# Mutating a minibinder against the Fe-S cluster assembly protein HesB

A phenylalanine on a β-strand of HesB, an Fe-S cluster assembly protein from Actinomycetes, offered a binder two things at once: a backbone to pair with and a ring to pack against. All structures and binding effects described here were inferred by computation, not observed in experiments.

Target sequence: MLTLTESATTAVKAIIDGTPDVAGGGLRIGQGSDDNPGFAVSVVARPEPGDSTVESDGAKVFLEPAASAVLDDKTLDAQMTDGSVTFALVPQVA

Starting minibinder, 63 residues: HMEIEEEIEEKNGILIFRFRIKAGDLIILLDLFFRDGRLIRKEVNVYDKDGNFLFFKYEPFPQ

The predicted pose of the binder on its target:
């Protein structure tokens, strides 16, 4: 199962609290398009039909089913700098 | 060489410009969000040349 660091949890909550058009939402991770096969990440107000939800202390991450399977061994990490946030996916401890 | 492709979408009064930029060894998907003609946030997905996800960056622009 995808996990979140404390920094990622804090960052998602801060984004949603500061972004009125996505109130009550979270971060969405899906599979990319034909042109970009890697993960596609966005901030959204709601999950898509079929998404699973990872919740960490009120922070929500919505996972497309195909992405959920691939992310089972990953941790979402974040770094906050001068009002912006960078998210990365890192391996979980084996 | 730099290649730029663009797309425009509108949702709930927010106009979204999406740019797909090939810059050197990176592929960058840049989403610019506008409300009432003002930039309110950016979302960036960055990939390596093979299309592997590297990171996502979120940048709000308070009014």
């Amino acid at each position: 199962m995808l996990t979140l660091t404390e920094s990622a949890t804090t960052a998602v909550k801060a984004i949603i609290d500061g972004t009125p058009d996505v109130a009550g939402g979270g971060l969405r991770i899906g599979q990319g398009s034909d042109d970009n096969p890697g993960f596609a990440v966005s901030v959204v107000a709601r999950p898509e039909p079929g998404d699973s939800t990872v919740e960490s202390d009120g922070a929500k991450v919505f996972l497309e089913p195909a992405a959920s399977a691939v992310l089972d061994d990953k941790t979402l990490d974040a770094q906050m700098t001068d009002g912006s946030v960078t998210f990365a996916l890192v391996p979980q401890v084996a | 060489h730099m290649e730029i492709e663009e797309e425009i979408e509108e949702k709930n009064g927010i106009l979204i410009f999406r740019f797909r930029i090939k810059a050197g060894d990176l592929i960058i998907l840049l989403d610019l969000f506008f409300r009432d003609g003002r930039l309110i946030r950016k979302e960036v997905n960055v990939y390596d040349k093979d299309g592997n996800f590297l990171f996502f960056k979120y940048e709000p622009f308070p009014q």

In the starting model, binder Phe56 and Tyr58, on strand 5, formed backbone hydrogen bonds with that phenylalanine, target Phe87, and with target Val85, respectively. Side chains from binder strand 4 hydrogen-bonded to the target backbone at Phe39, Val41 and Val43. Each variant was made from, and compared with, the best design so far, called the baseline.

## 1. R41H, N45L and G51Q

Binder Arg41 formed a salt bridge with target Asp21, while binder Asn45 and Gly51 bonded to the backbones of target Val41 and Gly38. With all three replaced, predicted affinity was far lower. No reliable complex emerged, and the damage could not be assigned to one mutation.

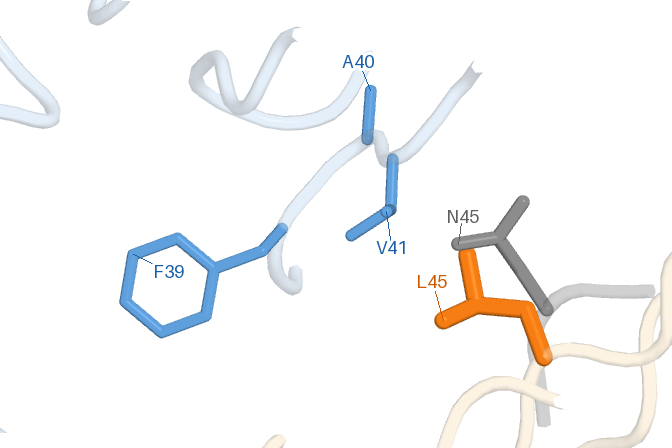
N45L beside target Phe39, Ala40 and Val41, with the old side chain gray, the new one orange and target residues blue. The close-ups each come from a single predicted structure, whose polar contacts are dashed; a bond that most other predictions lack is treated as absent in the text.

## 2. R41S

Besides its salt bridge, binder Arg41 on strand 4 lay against target Thr19. Serine alone was expected to reduce affinity sharply. The binder's placement became uncertain, plausibly because serine lacks the reach and charge to engage target Asp21.

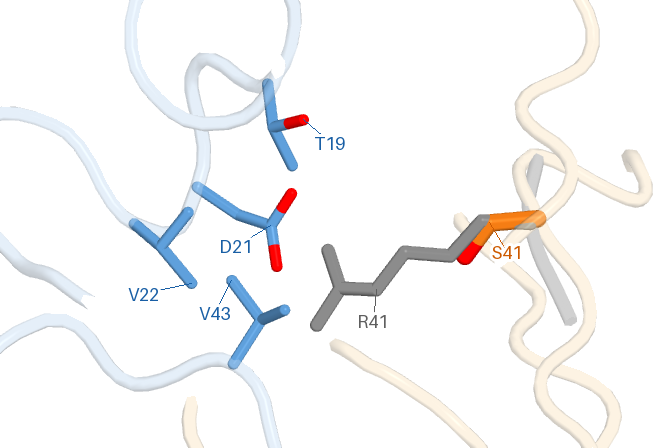
R41S laid onto the earlier design's pose, with target Thr19, Asp21, Val22 and Val43.

## 3. N45S and F55M

Binder Asn45 bonded to target Val41, and binder Phe55 rested on target Thr86. Predicted affinity was about the same, so the baseline stayed. Methionine kept the Thr86 contact, serine only grazed Val41, and binder Arg20 let go of target Asn36. Neither the amide nor the ring seemed essential.

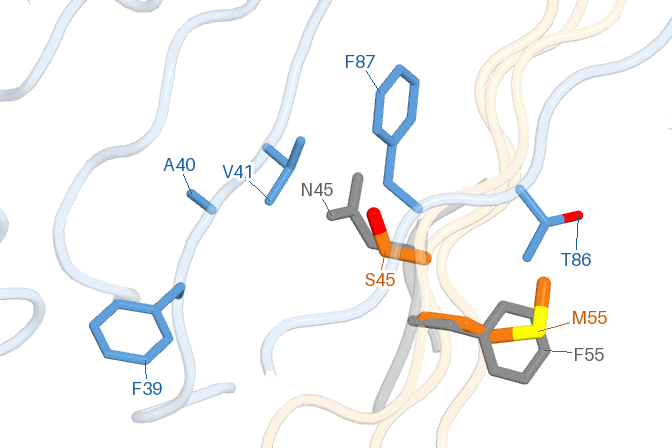
N45S and F55M with target Phe39, Ala40, Val41, Thr86 and Phe87.

## 4. E59R

Binder Glu59, on strand 5, sat against target Ser84. Reversing its charge was expected to enhance affinity, and this variant became the baseline. The arginine brushed target Asp82, Gly83 and Ser84, while binder Lys57 settled against Ser84. A positive charge probably suited the neighborhood of the aspartate better than a negative one.

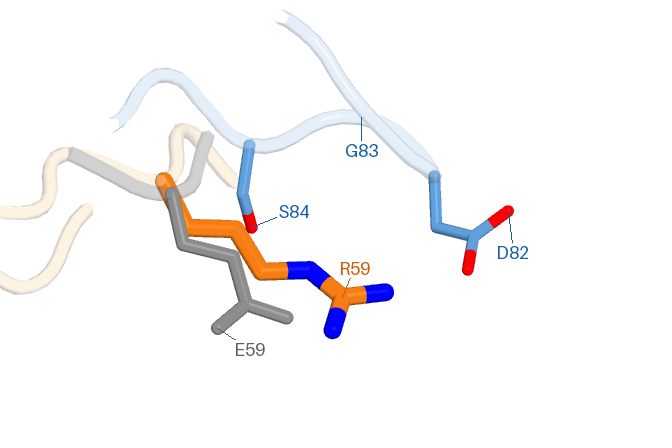
E59R with target Asp82, Gly83 and Ser84.

## 5. E43K and K57E

Binder Glu43 touched target Ser42 and bonded to the backbone of target Val43; binder Lys57 contacted target Ser84. The variant was a poorer predicted binder. The new glutamate gained a hydrogen bond to Ser84, but the Val43 bond disappeared, as did packing between binder Ile14 and target Asp21. Lysine cannot accept a hydrogen bond from a backbone NH, a possible cause, although neither mutation was isolated.

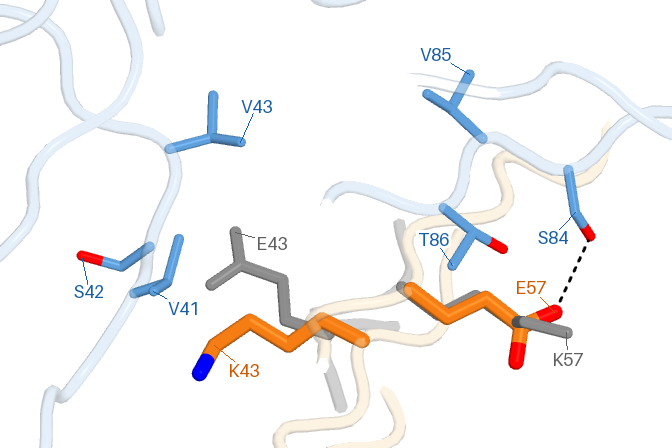
K57E and E43K with target Val41, Ser42, Val43, Ser84, Val85 and Thr86.

## 6. L29T and P60T

Binder Leu29 and Pro60 only skimmed target Asn36 and Gly83, respectively. Two threonines left predicted affinity essentially unchanged and were not kept. Contacts stayed faint, including new ones from binder Thr60 to target Gly18 and Thr19, suggesting that both positions were peripheral.

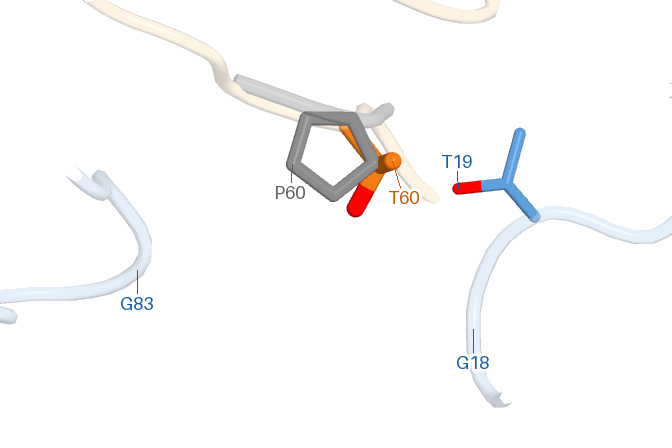
P60T with target Gly18, Thr19 and Gly83.

## 7. V44A

Binder Val44, on strand 4, had no lasting contact with the target. The variant was expected to bind about as well, and the baseline stood. Alanine likewise made no steady contact, and the loss of a hydrogen bond between binder Arg20 and target Asn36 apparently mattered little.

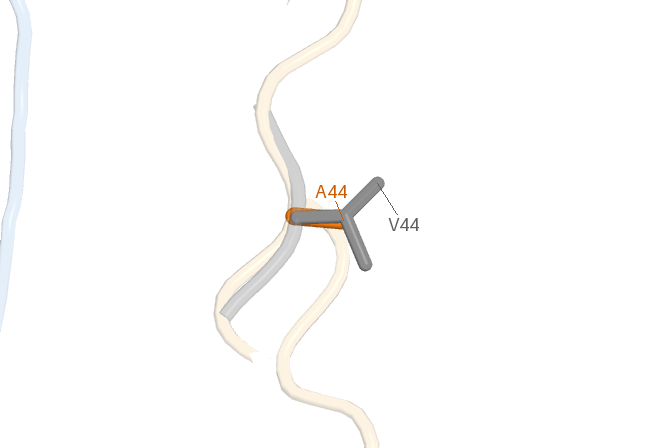
V44A, with no target residue close enough to draw.

## 8. F53L and F56V

Binder Phe53, in a loop, covered target Phe39, Val41 and Leu89, while binder Phe56 nestled among target Leu27, Val41, Ser42, Val43 and Phe87. This variant was expected to be a much weaker binder. Leucine scarcely reached its partners; valine kept the backbone bond but packed only against target Val41. The smaller side chains probably left this hydrophobic surface underfilled.

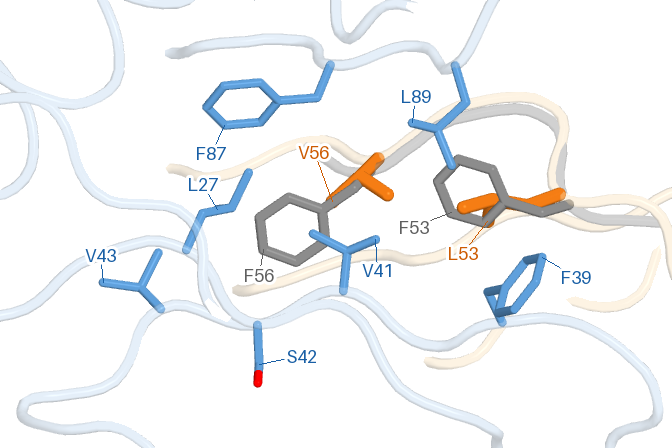
F56V and F53L with target Leu27, Phe39, Val41, Ser42, Val43, Phe87 and Leu89.

## 9. R20E, E43K and F53L

Binder Arg20 bonded to target Asp35 and Asn36, binder Glu43 to target Val43, and binder Phe53 lay on the hydrophobic surface. Together the mutations were expected to reduce affinity greatly. No dependable pose remained. Repulsion from the aspartate, a lost hydrogen bond and thinner packing could each have contributed.

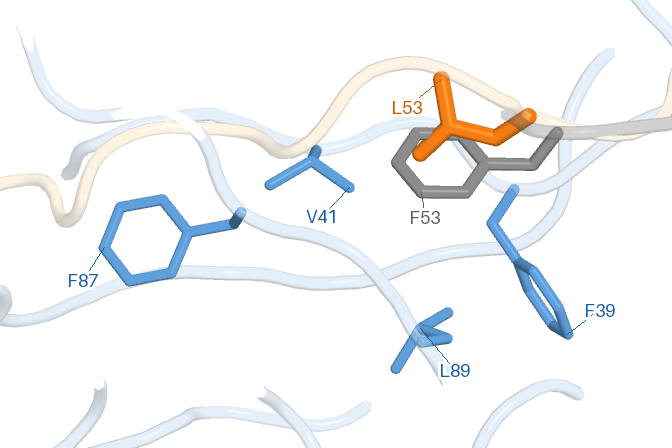
F53L laid onto the earlier design's pose, with target Phe39, Val41, Phe87 and Leu89.

## 10. I40E and F56I

Binder Ile40 grazed target Asp21, and binder Phe56 spanned target residues including Val41 and Phe87. Predicted affinity was far lower, and the binder could not be placed with confidence. Isoleucine may have been a poor substitute for the ring, or glutamate may have repelled the aspartate.

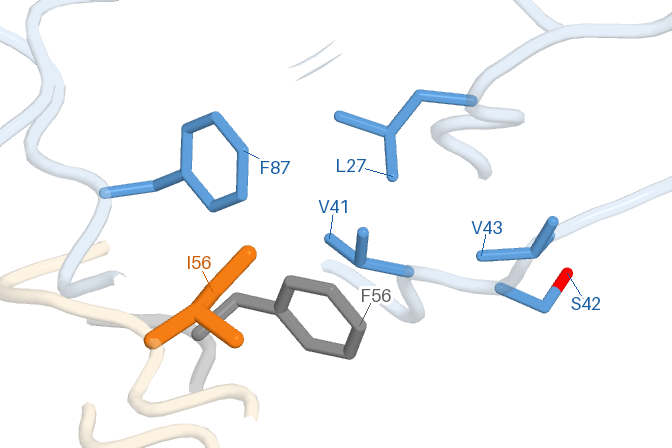
F56I with target Leu27, Val41, Ser42, Val43 and Phe87.

## 11. E43I

Binder Glu43, which bonded to the backbone of target Val43, was now mutated alone. The result was a much poorer predicted binder. Isoleucine lost that bond, binder Ile27 and Tyr47 met target Pro37, and binder Gly51 and Phe53 lost their holds on target Gly38 and Phe39. The rearrangement suggested that the carboxylate had helped position the whole interface.

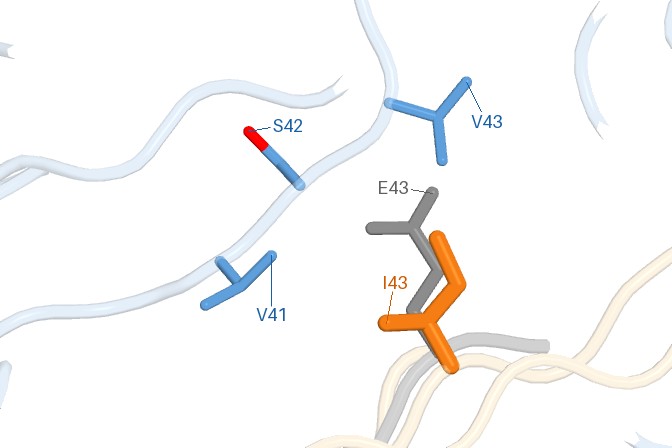
E43I with target Val41, Ser42 and Val43.

## 12. R18K and L26R

Binder Arg18 and Leu26, on strands 2 and 3, made no persistent target contact. Predicted affinity was higher, and both mutations entered the baseline. Neither new side chain engaged the target, so contacts did not explain the gain.

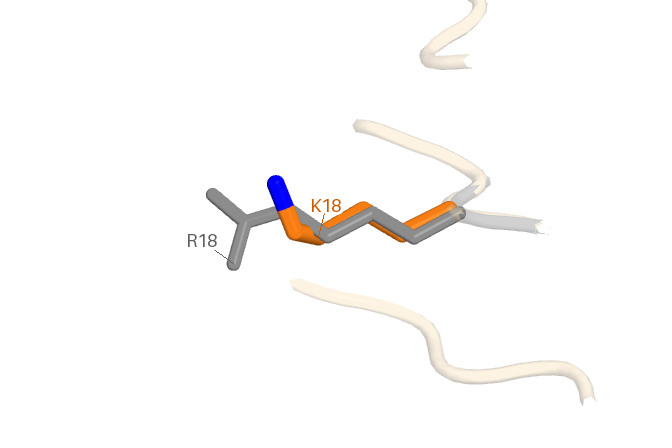
R18K, with no target residue close enough to draw.

## 13. R59Y

Binder Arg59 lightly touched target Asp82, Gly83 and Ser84. The tyrosine variant was expected to be a weaker binder. Its ring packed against Ser84, as the original glutamate had, which suggested that positive charge mattered more here than packing.

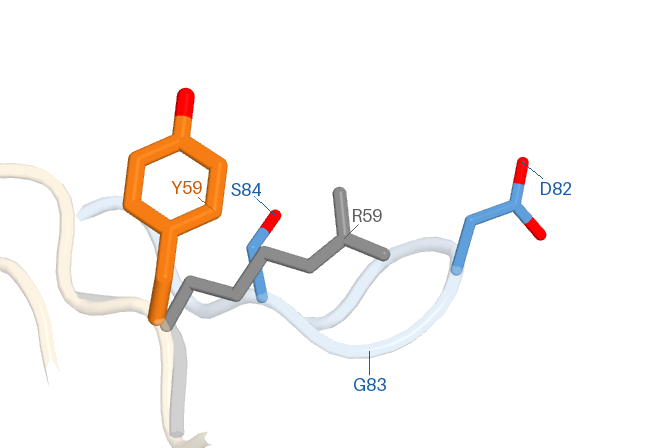
R59Y with target Asp82, Gly83 and Ser84.

## 14. F19Y, A23V and P60A

Binder Phe19 and Ala23, on strand 2, had no steady target partners, and binder Pro60 just reached target Gly83. The variant was a better predicted binder and became the baseline. Contacts at all three positions were unchanged, leaving the improvement unexplained and no single mutation to credit.

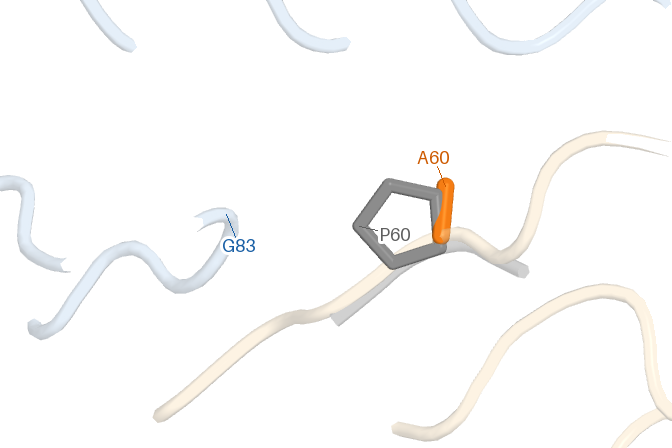
P60A with target Gly83.

## 15. N45G

Binder Asn45 lay against target Val41 and bonded to its backbone. Removing the side chain left predicted affinity about level, and the baseline was retained. Glycine made no stable contact, so the asparagine's bond appeared dispensable, in line with variant 3.

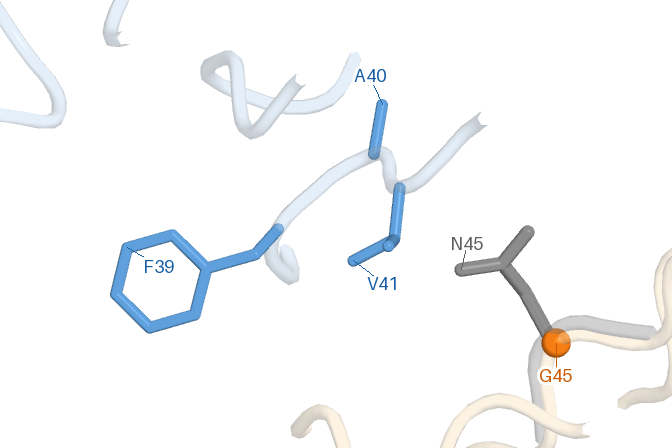
N45G with target Phe39, Ala40 and Val41.

## 16. N45W

The same binder asparagine, beside target Val41, next became tryptophan. This was expected to reduce affinity. Tryptophan kept both Val41 interactions, but binder Ile14 and Arg41 lost their packing and salt bridge with target Asp21, and binder Glu43 came off target Ser42. Its bulk may have shifted the binder.

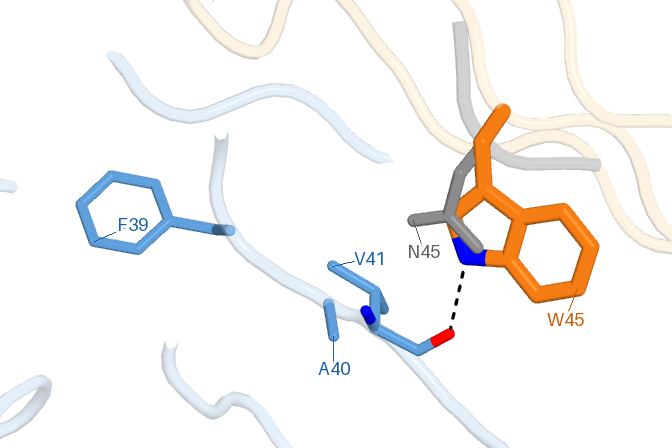
N45W with target Phe39, Ala40 and Val41.

## 17. R35A and F53Y

Binder Arg35 brushed target Asp21, and binder Phe53 covered target Phe39, Val41 and Leu89. Predicted affinity was lower. Tyrosine no longer packed against Leu89, and the backbone bond from binder Gly51 to target Gly38 was lost. The added hydroxyl may have displaced the binder loop, though R35A could also have contributed.

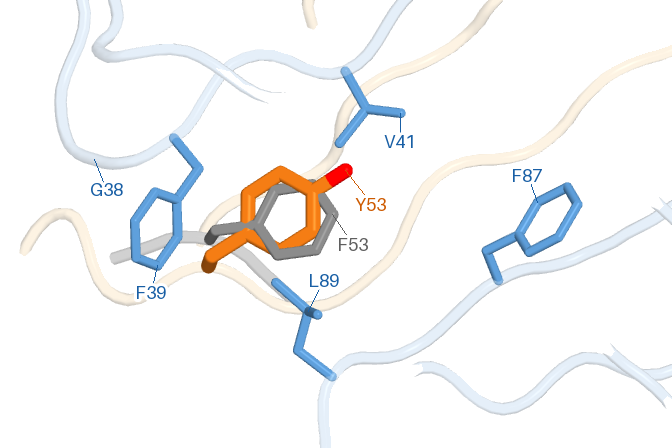
F53Y with target Gly38, Phe39, Val41, Phe87 and Leu89.

## 18. R35H, N45P and F56H

Binder Arg35 lay near target Asp21, binder Asn45 bonded to target Val41, and binder Phe56 occupied the hydrophobic center. The variant was expected to be a far weaker binder, and no trustworthy pose emerged. Proline may have distorted strand 4, and polar histidine probably suited the center poorly.

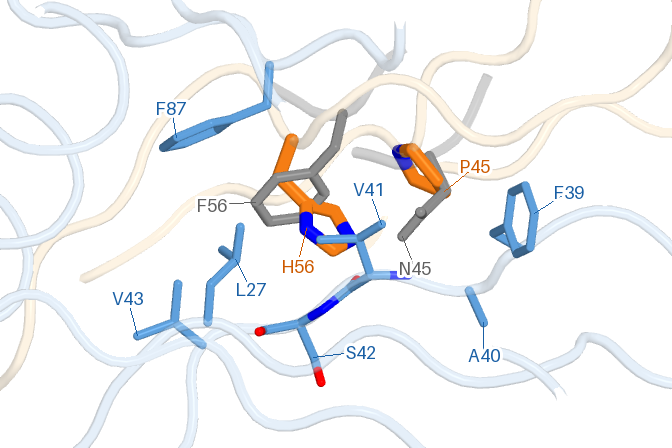
F56H and N45P laid onto the earlier design's pose, with target Leu27, Phe39, Ala40, Val41, Ser42, Val43 and Phe87.

## 19. K57Y

Binder Lys57 made glancing contact with target Ser84, Val85 and Thr86. Tyrosine gave a comparable predicted binder and was not adopted. Both it and binder Arg59 packed against Ser84, again suggesting that extra contact with this serine added little.

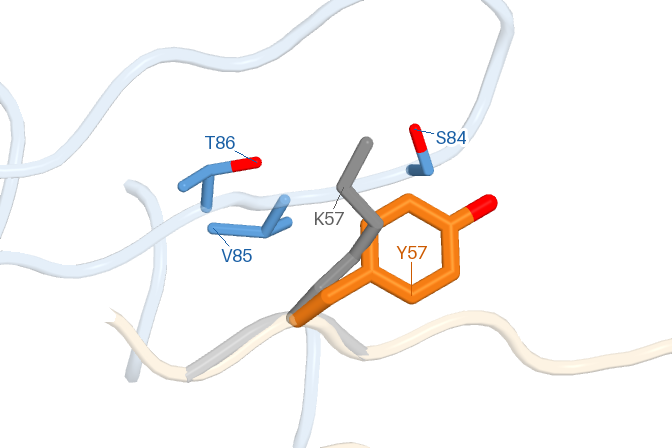
K57Y with target Ser84, Val85 and Thr86.

## The final design and what the predictions favored

Variant 14 was the best overall and a far better predicted binder than the start. It carried R18K, F19Y, A23V, L26R, E59R and P60A.

Final sequence: HMEIEEEIEEKNGILIFKYRIKVGDRIILLDLFFRDGRLIRKEVNVYDKDGNFLFFKYRAFPQ

In its confidently modelled interface, binder Arg20 formed a salt bridge with target Asp35, and binder Arg59 bonded to the backbone of target Asp82.

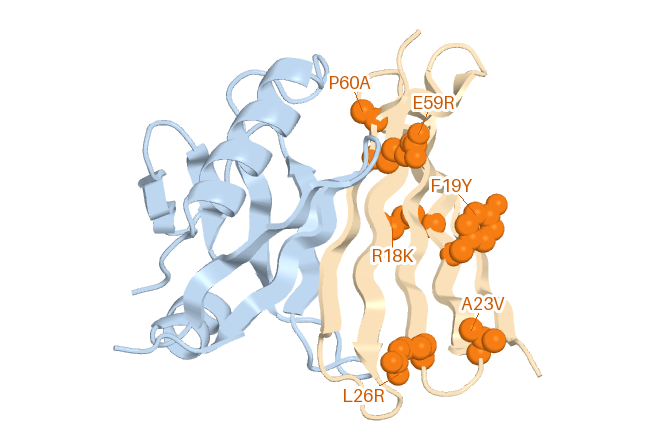
The final complex, with the target pale blue, the binder pale orange and side chains that differ from the start as orange spheres.

The predictions favored phenylalanine at binder positions 53 and 56, covering the hydrophobic surface around target Val41 and Phe87. Every variant replacing either fared worse, although none did so with a single mutation. Binder Tyr47, Gly51 and Tyr58 supplied further hydrogen bonds to the target backbone but were not tested individually.

Around that center, the predictions favored binder Glu43 as an acceptor for the target Val43 backbone, and long, positive side chains at binder positions 41 and 59, near target Asp21 and Asp82. Small residues were tolerated at binder position 45, and positions 29, 44, 55, 57 and 60 accepted the substitutions tried, with K57E left in doubt. The models argued against shortening binder Arg41, removing the carboxylate at 43, crowding position 45, giving up the positive charge at 59, or making either central ring smaller or more polar.